# Minibinder variants against a Methylomonas YbaY family lipoprotein

Target, a YbaY family lipoprotein from Methylomonas: MSICGCILDGELSLDLKTKLDDAFFRVTLEDVTMVDVSSITVATTEGRVTGACVTKVPFRLNVPLPVSSNRRYVLRAELWASGGEIFREGDYISTVAIPWEPYSRCSFWSIPLVRV

Starting minibinder: GEKERIEKKLREAIQSPDLIQFLNLVSRLENFAKDQSKEEREEIYEDIKDFISEFIKNLKKNGKNSDAEIIFNYYKYKYSPSFAVVLEEAMSQ

A model of the two together, with the target as the first chain:
Amino acid sequence: MSICGCILDGELSLDLKTKLDDAFFRVTLEDVTMVDVSSITVATTEGRVTGACVTKVPFRLNVPLPVSSNRRYVLRAELWASGGEIFREGDYISTVAIPWEPYSRCSFWSIPLVRV
Amino acid sequence: GEKERIEKKLREAIQSPDLIQFLNLVSRLENFAKDQSKEEREEIYEDIKDFISEFIKNLKKNGKNSDAEIIFNYYKYKYSPSFAVVLEEAMSQ
């Protein structure tokens, strides 16, 4: 029996109100099941955000098939205020590896970010 | 070469310690590794794991426990579940 892909809706939650001008963000779903190899990127989404007092950045991640309940998945995120992918003071990274379950009834996911 | 230059700077960032520079240098080394053979890429990933563990230990030694938690949480599952165990041990020191 096939397992359908799914849509993962959520938001990045910044721990400080932040002025952003064309900031770049990335959200990644990774398969971390295998002990002896690097994690495998299952899905990624990227975007830009501008705002005077940003605390939340919405995202939508399209998770392709197949996914499986006997594999381990985590969410990871970064936000670069400069708009590039070189970290500077005031940028953000995820503070928790958020476990994701393919058949969760949760319809909305929050990824907390910390300012570096 | 490029690998050795990055690694020298990584050791400097660890000793400072410099969180921003460390994050950027790991990214540079990962990008360098993508262009290498599978065997060399795997060696570089093992080196990166060692650098991360060393950085966490040095951050804690210098009383920078908040920064150590940030590094731990960001990298914990990035390379393998067995690496998470290694990082948990580094955090417990």

All structures, and all gains, losses and ties in binding, were computed rather than measured.

1. Following Tyr74→Trp + Lys78→Glu, predicted binding was far weaker than for the template (the best design so far, here the starting one). Binder Tyr74 had lain against target Arg76, Glu78 and Ile93, hydrogen-bonding to that glutamate, while binder Lys78 had rested on Arg76. The variant could not be placed reliably on the target, and the effects of its two changes could not be separated.

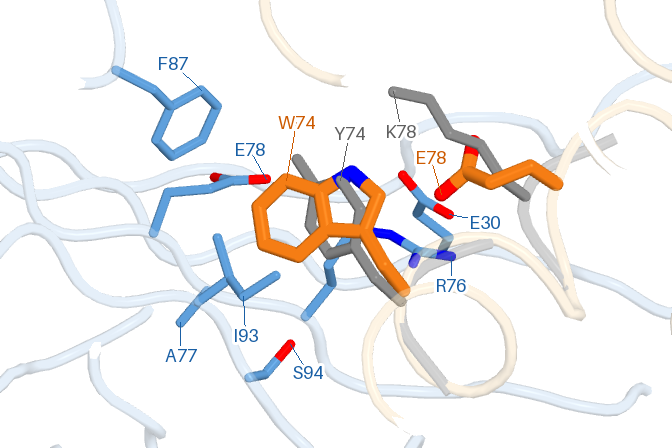
Tyr74→Trp + Lys78→Glu overlaid on the template pose, with old side chains gray, new ones orange, and target residues, including Arg76, Glu78 and Ile93, blue. Here and below, any dashes link polar atoms that lie close in one sampled model; the description keeps to bonds found in a majority of the models.

2. The change modeled next was Leu23→Asp, and it appeared to impair binding severely. Leu23, in the binder's helix 2, had packed against target Phe87, and the variant had no dependable bound structure. A charged carboxylate was probably a poor replacement for a hydrocarbon beside that aromatic ring.

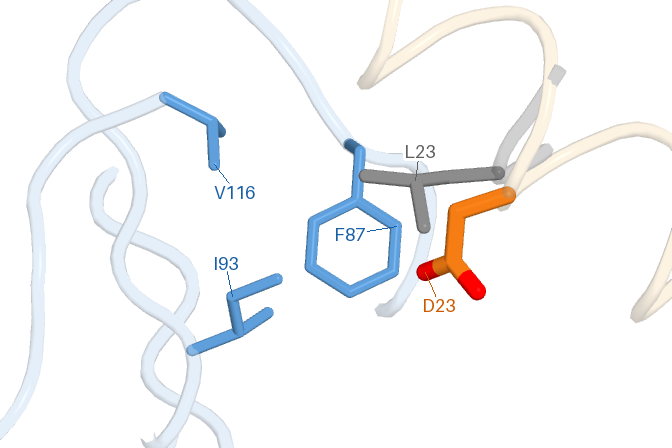
Leu23→Asp overlaid on the template pose, with target Phe87, Ile93 and Val116.

3. Predicted binding after Tyr74→Met was reduced. At this helix 4 position, methionine only grazed target Glu78 and Ile93, and the hydrogen bonds to target Arg76 and Glu78 disappeared. Binder Ile70 also lost contact with target Val114. A flexible thioether apparently could not replace the tyrosine's flat ring and hydroxyl.

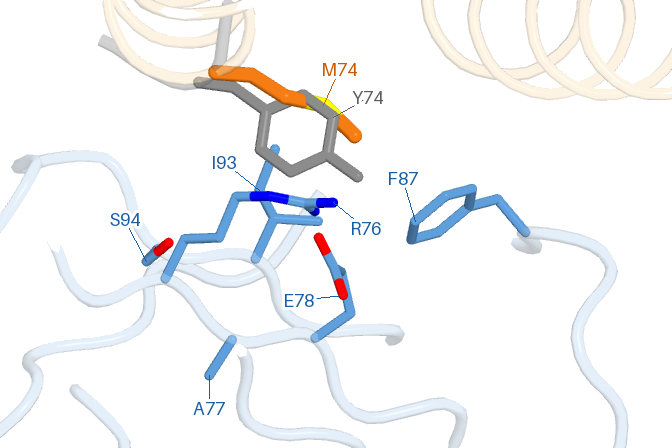
Tyr74→Met, with target Arg76, Glu78 and Ile93.

4. If Tyr45→Val + Tyr77→Trp were made, binding would be expected to stay about the same. Binder residue 45, in helix 3, brushed target Ser38 either way. In the binder loop after helix 4, Trp77 kept tyrosine's contact with target Ala97 but exchanged target Val32 and Val74 for Arg72, possibly an even trade. Neither change was kept.

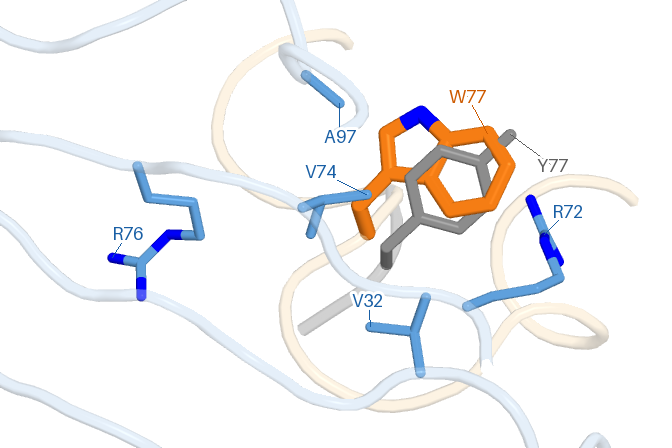
Tyr77→Trp, with target Val32, Arg72, Val74 and Ala97.

5. Asn73→Tyr + Tyr74→His appeared detrimental to predicted binding. In helix 4, binder Tyr73 still touched target Thr95 but lacked asparagine's hydrogen bond to its backbone. Binder His74 kept a backbone hydrogen bond to target Arg76, but no longer packed against it or hydrogen-bonded to target Glu78. Elsewhere, binder Leu19 left target Val116, while binder Ser82 gained packing and a backbone hydrogen bond with target Val35, seemingly too little to compensate.

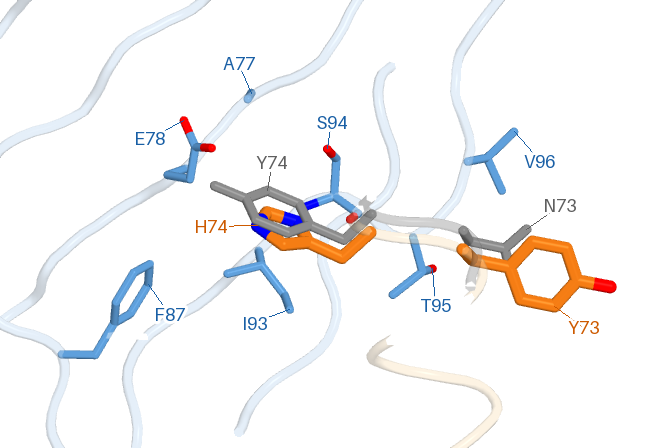
Asn73→Tyr + Tyr74→His, with target Glu78, Ile93 and Thr95.

6. Leu19→Phe + Ile70→Glu was predicted, relative to the template, to be highly detrimental to binding. Binder Leu19, in helix 2, had touched target Val116, and binder Ile70, in helix 4, had covered target Ile93 and Val114. No convincing complex emerged. Either a bulkier ring or a charge against these nonpolar strand residues could have been responsible.

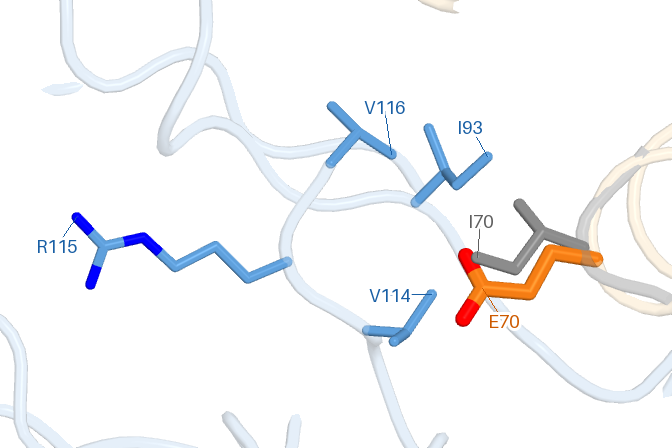
Ile70→Glu overlaid on the template pose, with target Ile93, Val114 and Val116.

7. Following Ile20→Ser + Tyr75→Asp, the modeled complex showed greatly impaired binding. Binder Ile20, in helix 2, had spanned target Phe87, Arg88, Glu89 and Val116, whereas binder Tyr75, in helix 4, had only skimmed target Arg76. The variant's position on the target was uncertain. A small polar serine would plausibly leave isoleucine's space unfilled, though the aspartate may also have contributed.

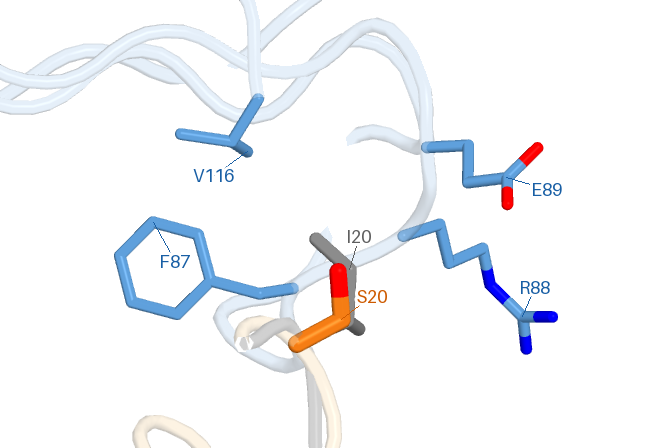
Ile20→Ser overlaid on the template pose, with target Phe87, Arg88, Glu89 and Val116.

8. Modeled in this case was Tyr75→Leu + Lys78→Glu, which appeared to weaken binding sharply. Lys78, in the binder loop, had leaned on target Arg76 and hydrogen-bonded through its backbone to target Ser39. Glutamate might seem a natural partner for arginine, yet neither this variant nor variant 1 gave a trustworthy bound structure. Both carried a second change, so the glutamate's own effect remained unknown.

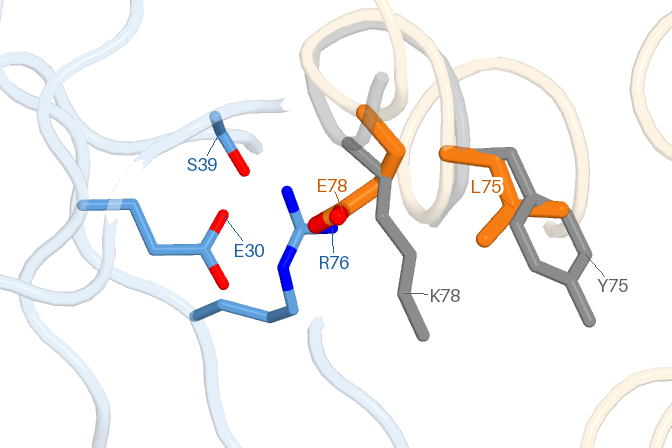
Tyr75→Leu + Lys78→Glu overlaid on the template pose, with target Glu30, Ser39 and Arg76.

9. Computed binding after Tyr74→Asp + Ser82→Ile was greatly reduced. Binder Ser82, in helix 5, had made only glancing contact with target Val35, and the variant could not be positioned with confidence. Aspartate removed the ring of binder Tyr74 and would put a negative charge near target Glu78. That offered a plausible explanation, although the isoleucine could not be ruled out.

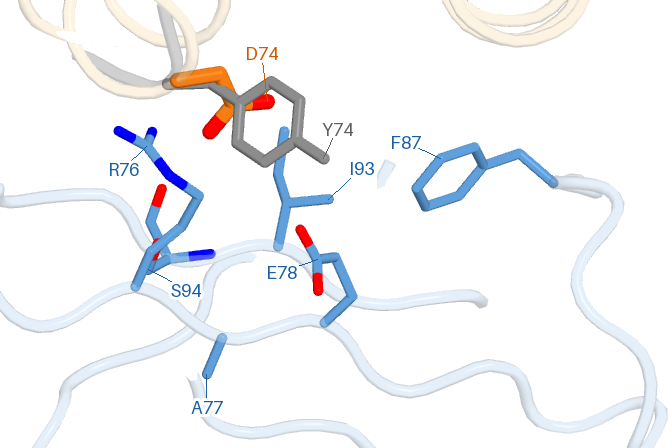
Tyr74→Asp overlaid on the template pose, with target Arg76, Glu78 and Ile93.

10. If Leu19→Phe were made alone, predicted binding would be essentially untouched. Phenylalanine sat against target Val116 as leucine had, and the change was not kept. Its harmlessness here suggested that Ile70→Glu had caused most of the loss in variant 6.

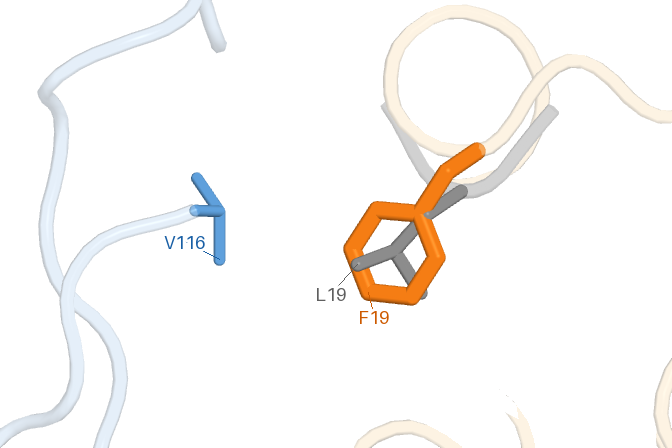
Leu19→Phe, with target Val116.

11. Tyr79→Phe + Phe83→Met appeared beneficial to predicted binding, and this variant became the template. Binder loop residue 79 retained its backbone-to-backbone hydrogen bond with target Ser39, and binder residue 83, in helix 5, had no lasting target contact before or after. The gains lay elsewhere: binder Leu23 reached target Val116, and binder Ser82 formed a backbone hydrogen bond with target Val35. The binder may have settled differently, but the changed residues' own contacts did not explain the improvement.

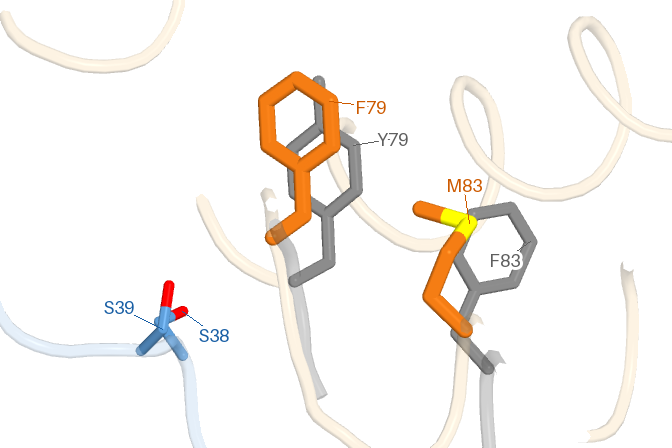
Tyr79→Phe + Phe83→Met, with target Ser38 and Ser39.

12. Tyr74→Asn + Phe79→Asp was predicted to be strongly detrimental to binding relative to the new template. Binder Asn74 touched only target Ile93, losing the hydrogen bonds to target Arg76 and Glu78, while binder Asp79 preserved the backbone bond to target Ser39. Binder Leu23 also slipped off target Val116. New hydrogen bonds from binder Ser80 and Ser82 to the backbone of target Val35 apparently could not offset these losses.

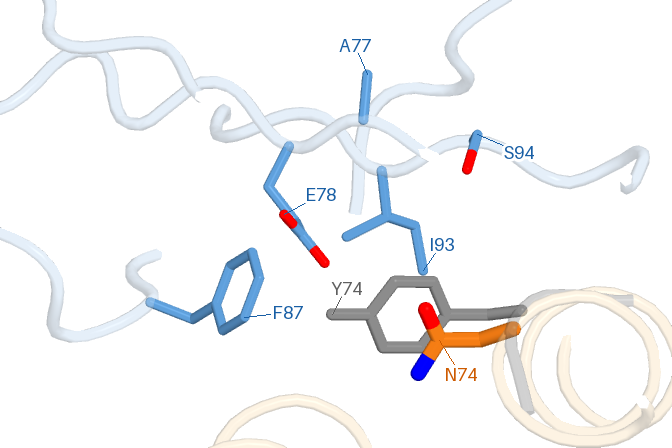
Tyr74→Asn, with target Glu78, Phe87 and Ile93.

13. Following Leu23→Gly + Phe79→Met, the complex showed far poorer predicted binding. Binder Leu23 had bridged target Phe87 and Val116, and binder Phe79 had held target Ser39 through its backbone. No reliable binding mode remained. Glycine offers no side chain for packing and tends to destabilize helices. Such a loss would agree with variant 2, though the methionine was not tested separately.

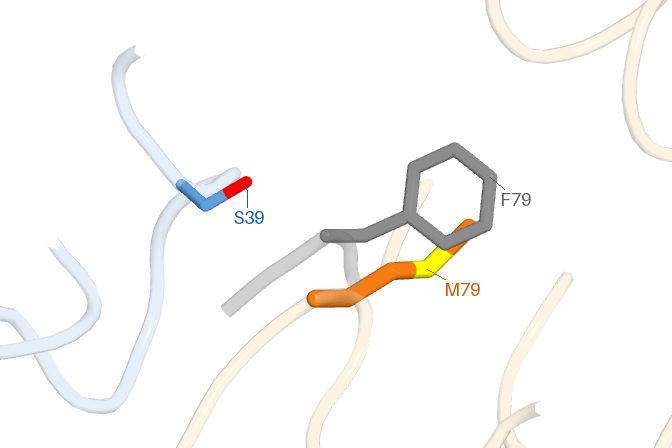
Phe79→Met overlaid on the template pose, with target Ser39.

14. The change modeled here was Asn73→Gly, and it appeared to enhance binding greatly, so it entered the template. Binder Asn73 had packed against target Thr95 and hydrogen-bonded to its backbone, whereas glycine only brushed target Ser94 and Thr95. These contacts did not account for the gain. Removing the side chain may have relieved crowding between helix 4 and this target loop, consistent with the poorer result for variant 5, which carried tyrosine here.

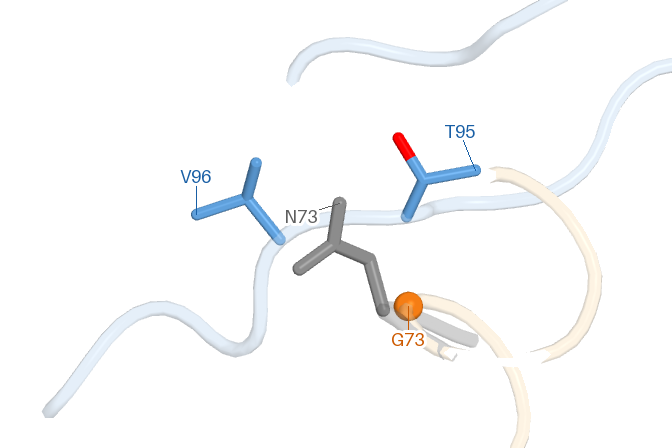
Asn73→Gly, with target Thr95 and Val96.

15. Predicted binding after Ser27→Thr + Lys78→Arg was roughly unchanged, and the template stood. Binder residue 27, in helix 2, stayed at the fringe of target Phe87. Binder Arg78, like the lysine, lay against target Arg76 despite their shared positive charge. Binder Tyr74 regained packing on Arg76, perhaps balancing the loss of binder Phe79's bond to target Ser39 and of binder Pro81's contacts with target Val32 and Met34.

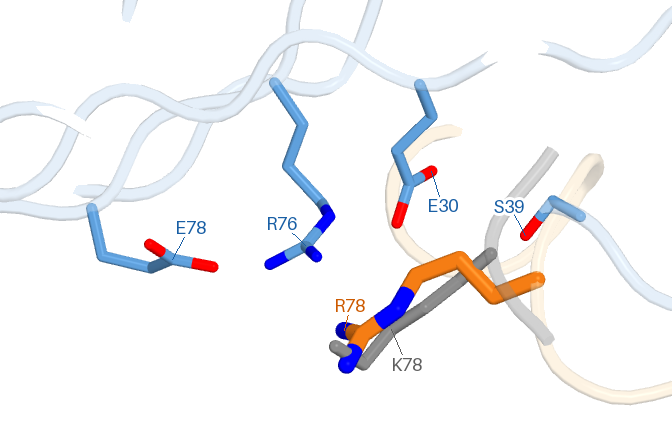
Lys78→Arg, with target Glu30, Ser39, Arg76 and Glu78.

16. If Tyr77→Asn + Lys78→Arg were made, binding would be expected to improve, and both changes were kept. Binder Tyr77 had rested on target Val74 and Ala97, whereas asparagine lightly touched target Glu30, Val32, Met34, Ser39 and Ala97. Binder Arg78 stayed against target Arg76, and binder Tyr74 gained packing there. Binder Phe79 lost its bond to target Ser39, and binder Pro81 left target Val32 and Val35. Comparison with variant 15 hinted that a smaller residue 77 suited the binder loop, but neither change was tested alone, and the contacts gave no clear explanation.

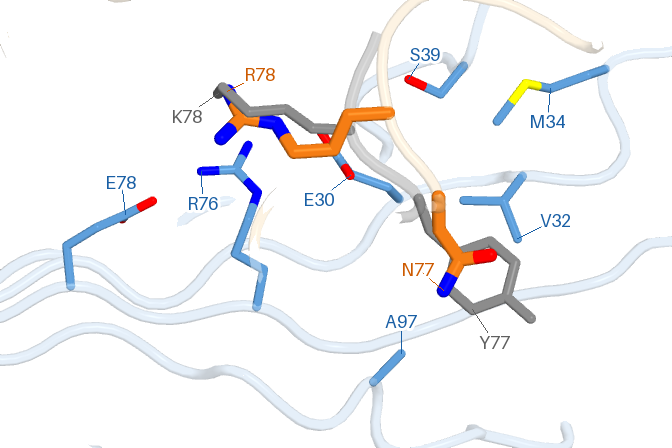
Tyr77→Asn + Lys78→Arg, with target Glu30, Val32, Met34, Ser39, Arg76 and Ala97.

The best design overall was variant 16, whose predicted binding was far better than that of the starting design. It carried Asn73→Gly + Tyr77→Asn + Lys78→Arg + Tyr79→Phe + Phe83→Met, and its interface was modeled with confidence.

Final sequence: GEKERIEKKLREAIQSPDLIQFLNLVSRLENFAKDQSKEEREEIYEDIKDFISEFIKNLKKNGKNSDAEIIFGYYKNRFSPSMAVVLEEAMSQ

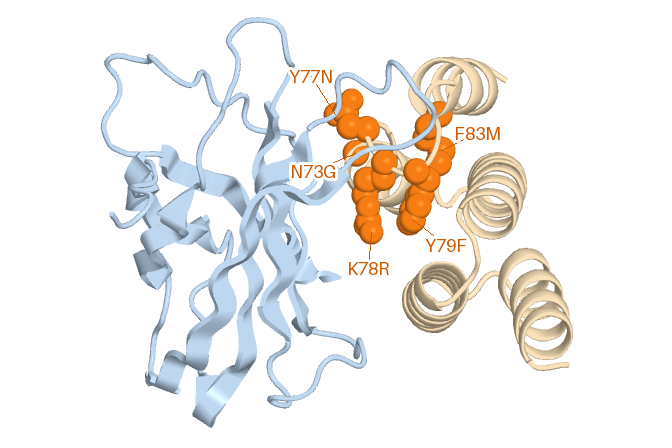
The whole final complex, with the target pale blue, the binder pale orange, and side chains that differ from the start shown as orange spheres.

Against this target, the predictions favored nonpolar side chains over the patch formed by target Phe87, Ile93, Val114 and Val116. Binder Leu19, Ile20, Leu23 and Ile70 supplied them, with phenylalanine also tolerated at position 19. Binder Asn24, which was never varied, added a hydrogen bond to the backbone of target Phe87. At binder position 74 the preference was for tyrosine, which packed against target Arg76 and Ile93 and hydrogen-bonded to target Glu78. Every variant that replaced it fared worse.

The predictions also favored glycine at binder position 73, facing target Thr95, and the binder pairs Asn77 with Arg78 and Phe79 with Met83. They disfavored aspartate at binder position 23 and, by inference, glutamate at 70. Serine at 20, glycine at 23, glutamate at 78 and aspartate at 75 or 79 also looked best avoided, though each was seen only alongside another change. Extra hydrogen bonds to the target loop at Val35 did not rescue predicted binding in variants that had lost binder Tyr74.